# Reshaping a nanobody against a PqqD family protein

The target, a PqqD family protein from the PVC group of bacteria: MRGRYFVTEKDPRYRRAASAVKRSVAGEVFLVPVTNGVADVMSLYVLNPTAEVIWDLLEEPRSLNEICEHIRQVTGEAGAHVREDCCNFLNQLEELGLVERA

The starting nanobody (VHH), 121 residues long: QVQLVESGGGLVQAGGSLRLSCAASGYGIRILAMGWFRQAPGKEREGVAAMIWRDGTILYADSVKGRFTISRDKGKNTVYLQMDSLKPEDTATYYCAANTADPNGRSTLHWGQGTQVTVSS

Predicted complex (target, then binder):
């Protein structure tokens, strides 16, 4: 039986789905999608430090494991929560259309 | 819960002026951007003007540049739209919009109820 009865994807890959400009304002970092002038300004997304690292990594497609490993390296976090946090962030960006499965 | 209250719409003759205002309120509100959109009957909603809240960066639609001015009162979480040299094609329902951040960093776009602007020839 071939199909979706088995959840086998343990290391999904992600890529940027749309162009966005990263801006830093008064210590906050955010993304502004580059698609439609005024609407782009109103669609910005705030990046916390971990989210900023993930966004920068996605200049090229990356697997979830690659993302988590890099986050552990740069933040010093070693707990199991790193994977959950990365997934939550990537899901949010997927909902906004900024990231997609590759 | 974030609430946006617009005011200032009305009927005006071509060449006239109107000033819209929109106050944002909500417990722990963190405004990232505020702006104005408009929708005429049978058309899609379009952006008119917007401002990034912290640094004051402003963007206008080409159709309103030089005629409309967005401004703010940062202390009152209020954005304004001064509309000068109004034309019949500016007739629309004008919506205030605010992009806000929650404590988890999630951005959410909120809309006001709209205020009607009618420009007669």
């Amino acid at each position: 039986m071939r199909g979706r009865y088995f959840v086998t994807e343990k290391d999904p890959r992600y890529r940027r789905a749309a162009s966005a400009v990263k801006r830093s304002v008064a210590g906050e970092v955010f993304l502004v999608p580059v698609t439609n002038g005024v609407a782009d300004v109103m669609s910005l997304y705030v990046l916390n430090p971990t989210a900023e690292v993930i966004w920068d990594l996605l200049e090229e497609p990356r697997s979830l494991n690659e993302i988590c490993e890099h986050i552990r390296q740069v933040t010093g976090e070693a707990g199991a929560h790193v994977r959950e946090d990365c997934c939550n962030f990537l899901n949010q960006l997927e909902e906004l259309g900024l990231v997609e499965r590759a | 819960q974030v609430q946006l209250v617009e005011s200032g719409g009305g009927l005006v003759q071509a060449g006239g002026s109107l000033r819209l205002s929109c106050a944002a309120s909500g417990y722990g509100i963190r405004i990232l951007a505020m702006g104005w959109f408009r929708q005429a009957p049978g058309k899609e909603r379009e952006g008119v003007a917007a401002m990034i809240w912290r640094d004051g960066t402003i963007l206008y639609a080409d159709s309103v540049k030089g005629r409309f001015t967005i401004s703010r009162d940062k202390g009152k979480n209020t954005v304004y739209l001064q509309m000068d040299s109004l034309k019949p094609e500016d007739t629309a329902t004008y919506y205030c919009a605010a992009n806000t951040a929650d404590p988890n960093g999630r951005s959410t776009l909120h809309w006001g109820q709209g205020t009607q602007v009618t420009v007669s020839s």

Residues are numbered sequentially along each chain, with no antibody numbering scheme. All the structures and changes in binding described here were computed, and none was measured in the laboratory.

The site on the target included a run of loop and helix from N36 to N48, the strand residues V25, E28 and F30, and the helical residues Q92 and L96. Many of these side chains are hydrophobic, with polar groups scattered among them. Each mutant was built on the best design so far and compared with it.

## CDR3 and the target's L44 to N48

The first mutant swapped G to D at position 105, in CDR3, and computed binding went up. The starting nanobody had no reliable placement on the target, whereas this one settled with D105 against the target's V46. Glycine allows a backbone many shapes, so a residue with a side chain may have steadied the loop. The swap was kept.

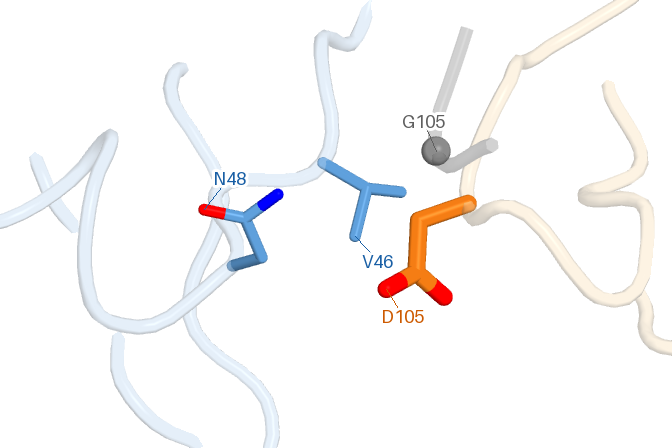
G to D at position 105 near the target's V46 and N48, with the old side chain in gray, the new one in orange and target residues in blue. The close-ups each come from a single predicted structure, whose polar contacts are dashed; the description keeps to bonds found in a majority of the models.

Changing S to H at position 107, further along CDR3, lowered computed binding. The serine had formed a hydrogen bond to the backbone of the target's L44, and with histidine the nanobody's position became uncertain. The larger ring may have been hard to accommodate with the rest of the binder as it then stood.

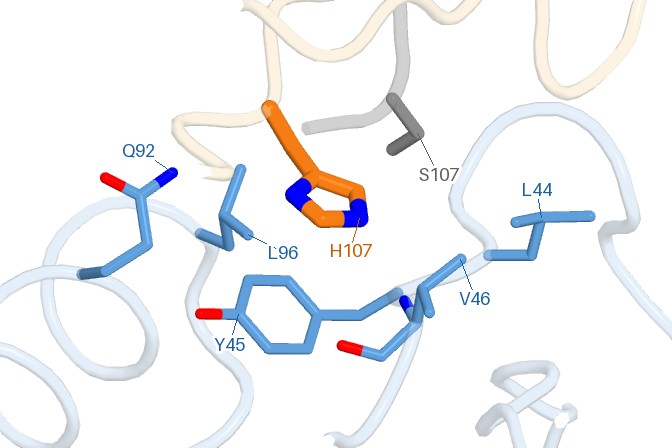
S to H at position 107, with the target's L44, Y45 and V46.

With R to N at position 106, also in CDR3, computed binding fell sharply. The arginine had made no lasting contact with the target, yet the mutant had no dependable binding mode. The contacts did not explain the loss.

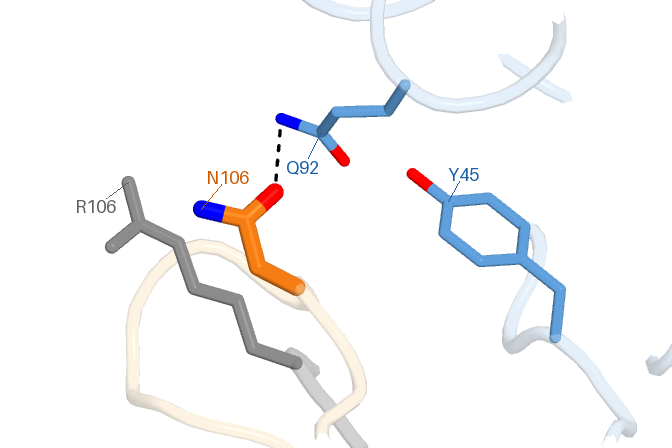
R to N at position 106, with the target's Y45 and Q92.

Next came A to V at position 101 in CDR3, which sent computed binding far down. The alanine had only grazed the target's V46, and the valine mutant could not be placed reliably. Valine branches close to the backbone, so it may have crowded the loop.

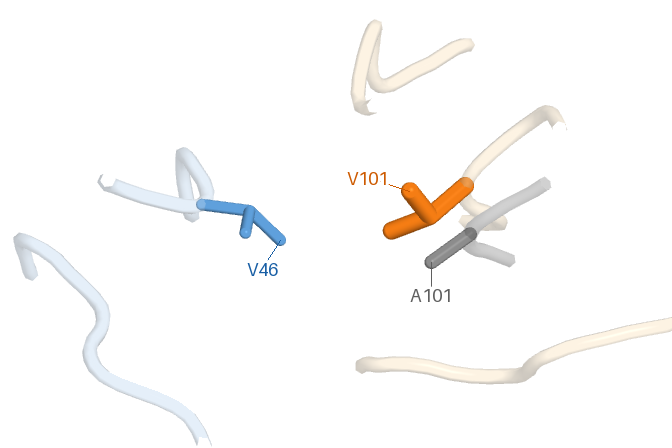
A to V at position 101, beside the target's V46.

A double mutant combined D to N at position 105 with R to N at position 106, and computed binding went down. Previously D105 had rested on the target's V46 while R106 had no stable partner. The mutant had no clear pose, so the loss could not be traced to a particular contact.

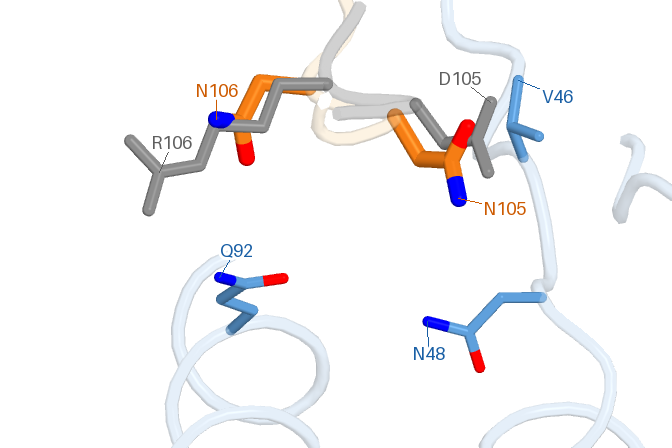
D to N at position 105 and R to N at position 106, laid onto the earlier design's pose near the target's V46, N48 and Q92.

Pairing D to N at position 105 with S to H at position 107 left computed binding about level. The binder's N105 hydrogen-bonded to the backbone of the target's V46, where aspartate had simply packed against that residue. H107 gave up serine's bond to the target's L44, but lay against Y45 and V46 and also bonded to the V46 backbone. The new contacts seemed to offset the old, and the best design so far still carried only D105.

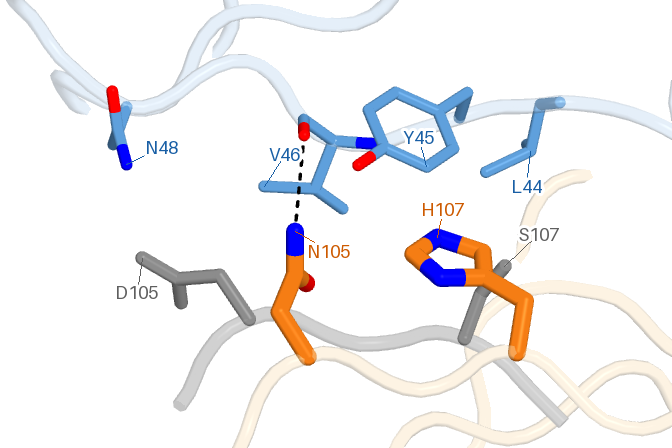
S to H at position 107 and D to N at position 105, with the target's L44, Y45, V46 and N48.

Computed binding dropped when L was swapped to I at position 109 in CDR3. Both side chains leaned on the target's M42, but other contacts moved. The binder's A33 shifted from the target's M42 to V41, and its T57 lost a hydrogen bond to the target's R23. Moving the branch point of a side chain may have been enough to tilt the nanobody.

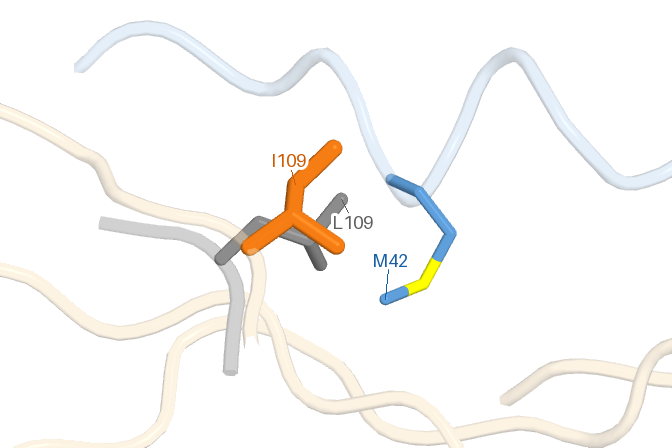
L to I at position 109, next to the target's M42.

## CDR2 and the surface around the target's F30

In CDR2, I to N at position 52 brought computed binding down steeply. The isoleucine had brushed the target's R23, V32 and V41, and the asparagine mutant found no trustworthy pose. In this arrangement, those light and largely hydrophobic contacts may have helped to locate the loop.

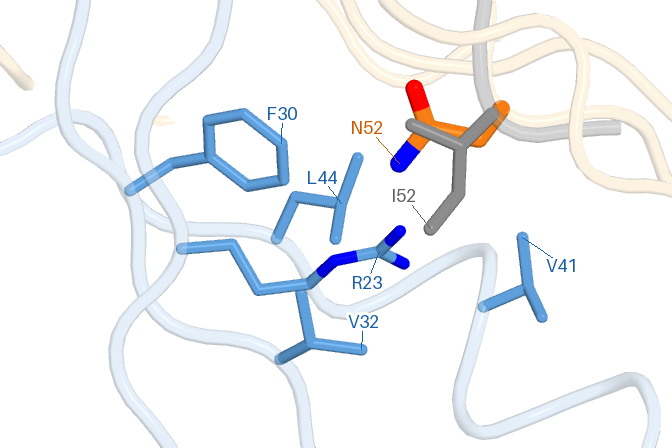
I to N at position 52, with the target's R23, F30, V32, V41 and L44.

Swapping R to I at position 54, in the same loop, reduced computed binding. The arginine had formed a salt bridge with the target's E28, and the isoleucine packed against F30 instead. Here the hydrophobic contact apparently did not repay the loss of the charge pair.

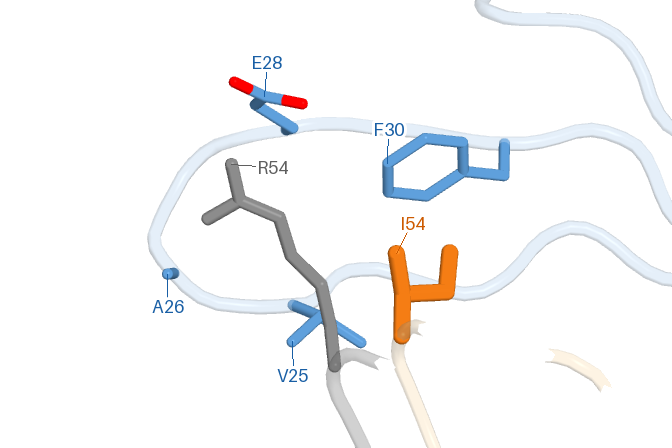
R to I at position 54, with the target's V25, A26, E28 and F30.

The following mutant joined R to I at position 54 with S to H at position 107, and computed binding rose. I54 again gave up the salt bridge, but now lay against both E28 and F30 of the target. H107 traded serine's bond to the target's L44 for packing on Y45 and a hydrogen bond to the V46 backbone. Elsewhere, the binder's A33 moved from the target's M42 to V41, and D105 came off V46.

Each swap had lowered computed binding alone, so the gain belonged to the pair, perhaps because together they favored a different seating of the nanobody. Both were carried forward.

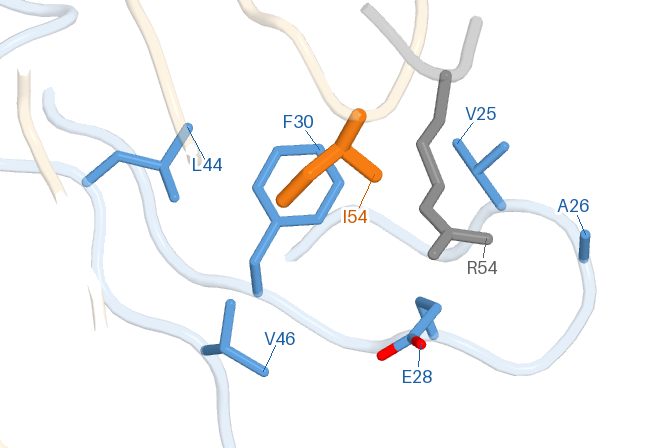
R to I at position 54, with the target's V25, A26, E28 and F30 among the residues drawn.

When I to N at position 52 was combined with L to I at position 109, computed binding went up. I52 had by then been resting on the target's V41 and L44, and asparagine kept only the L44 contact. L109 had packed on the target's M42, whereas isoleucine lightly touched M42 and L96.

Around them, the binder's A33 returned from the target's V41 to M42, A50 also met M42, and L59 reached G37, while D55 left the target's V25. Closer packing around the methionine may have accounted for the gain, but neither swap could be credited separately. Both joined the best design so far.

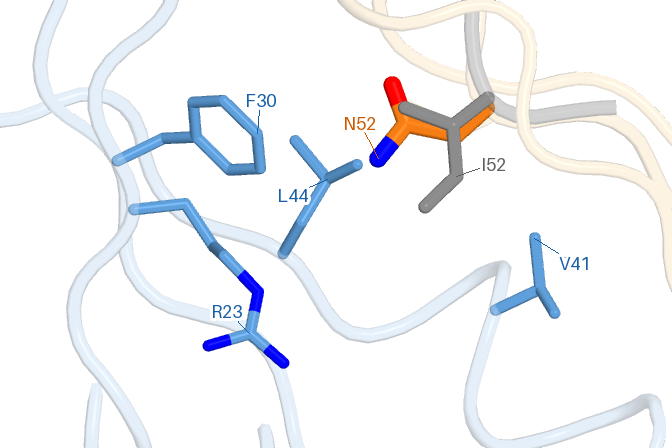
I to N at position 52, with the target's R23, F30, V41 and L44.

## Around the target's Q92, L96 and M42

R to N at position 106 was then tried on this new background, and computed binding increased. The arginine had come to skim the target's Q92, and asparagine formed a hydrogen bond with it. A short amide can both donate and accept such bonds, which suits a glutamine partner. The earlier loss from the same swap suggested that it helped only once the loop sat within reach of Q92. N106 was retained.

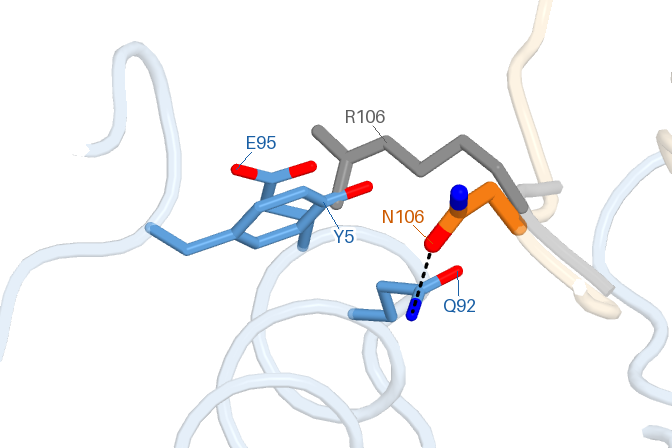
R to N at position 106, with the target's Y5, Q92 and E95.

Another mutant carried G to Y at position 35 in CDR1 and L to V at position 59 in CDR2, and computed binding went down by a large margin. G35 had sat just within reach of the target's M42, and L59 had covered G37, V38 and V41. No convincing pose remained. Tyrosine may have filled space that the methionine needed, or valine may have been too short for its patch, but the two swaps were never separated.

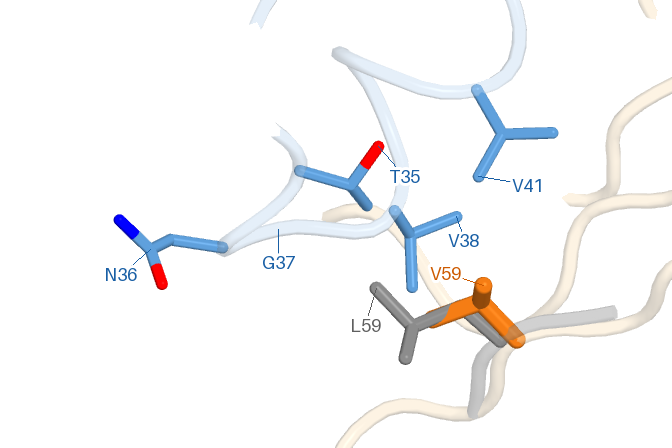
L to V at position 59, laid onto the earlier design's pose near the target's G37, V38 and V41.

Replacing I with F at position 109 took computed binding down. Isoleucine had by this stage been packed against the target's L96, and phenylalanine lay on M42 instead. Since leucine had also favored M42, isoleucine's shape may have been the best of the three for meeting L96 in this arrangement.

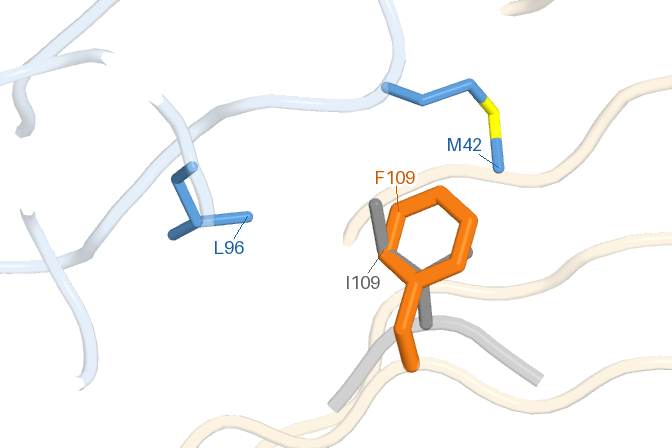
I to F at position 109, with the target's M42 and L96.

After T to W at position 108 in CDR3, computed binding was far lower. Neither side chain held a persistent contact with the target. The binder's I54 gained packing on the target's V25 and its N99 on M42, but the backbone hydrogen bond between D105 and the target's Y45 disappeared. The bulky ring may have distorted CDR3, an indirect cost that the added packing did not cover.

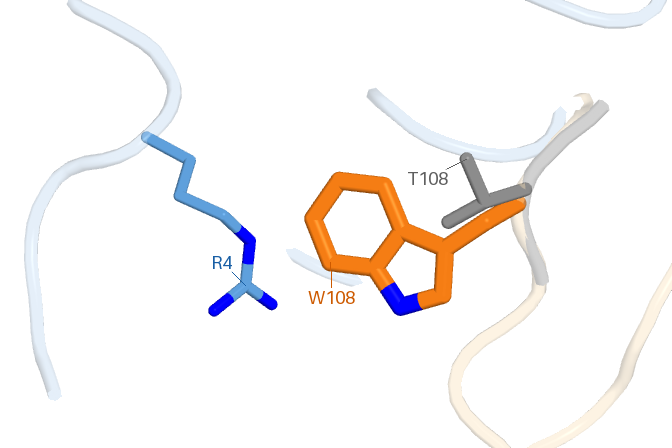
T to W at position 108, with the target's R4.

The swap of N to V at position 99 in CDR3 caused a large fall in computed binding. The asparagine had hydrogen-bonded to the backbone of the target's M42 and L44, and the valine mutant had no settled pose. Valine is similar in size but has no polar side-chain atoms, so it probably left those backbone groups without a partner.

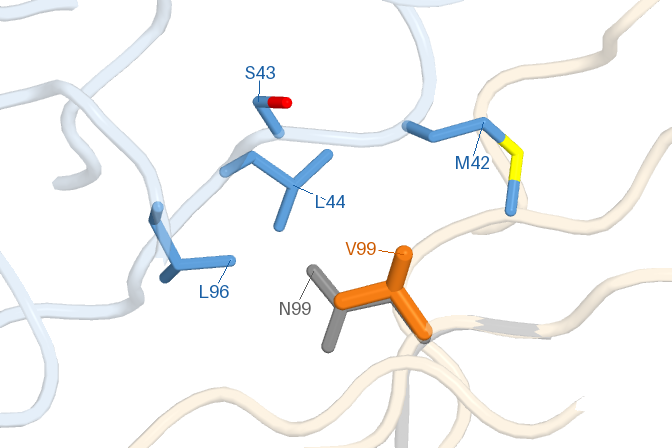
N to V at position 99, laid onto the earlier design's pose near the target's M42, S43, L44 and L96.

## The whole interface

The best design overall carried N52, I54, D105, N106, H107 and I109. Its computed binding was far above that of the starting nanobody, and its interface was predicted with confidence.

Its sequence: QVQLVESGGGLVQAGGSLRLSCAASGYGIRILAMGWFRQAPGKEREGVAAMNWIDGTILYADSVKGRFTISRDKGKNTVYLQMDSLKPEDTATYYCAANTADPNDNHTIHWGQGTQVTVSS

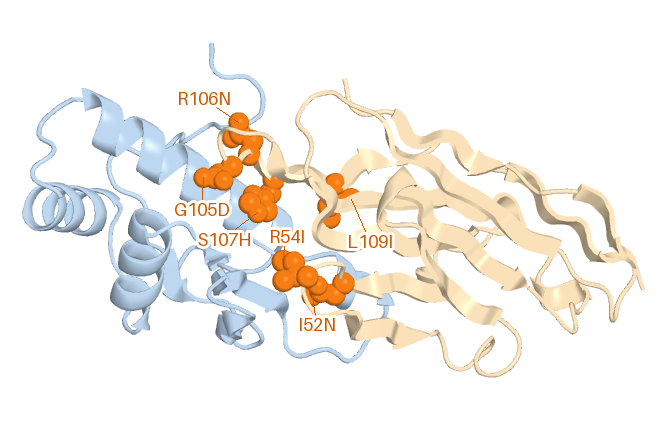
The final complex, with the target in pale blue, the binder in pale orange and the side chains that differ from the start as orange spheres.

The predictions favored hydrophobic cover for the target's G37 to M42. The binder's A33, F37 and A50 surrounded M42, and its L59 spanned G37, V38 and V41. Nearby, the binder's L32 and N52 met the target's L44, I54 and D55 lay on F30, and R30 formed a salt bridge with E28. Several of these binder positions were never varied, so their roles rested on the modelled structure alone.

In CDR3, the predictions favored polar groups that could pair with the target's backbone. The binder's N99 bonded to M42 and L44, while H107 bonded to V46 and packed on Y45 and V46. D105 reached the target's Y45 through its backbone and also bonded to N48. A short amide at position 106 suited the target's Q92, and isoleucine at 109 suited L96.

The predictions argued against removing the amide at position 99, adding bulk at 101, 108 or 109, and combining tyrosine at 35 with valine at 59. They also favored judging swaps in context, since five of the six in the final design had lowered computed binding when first tried alone.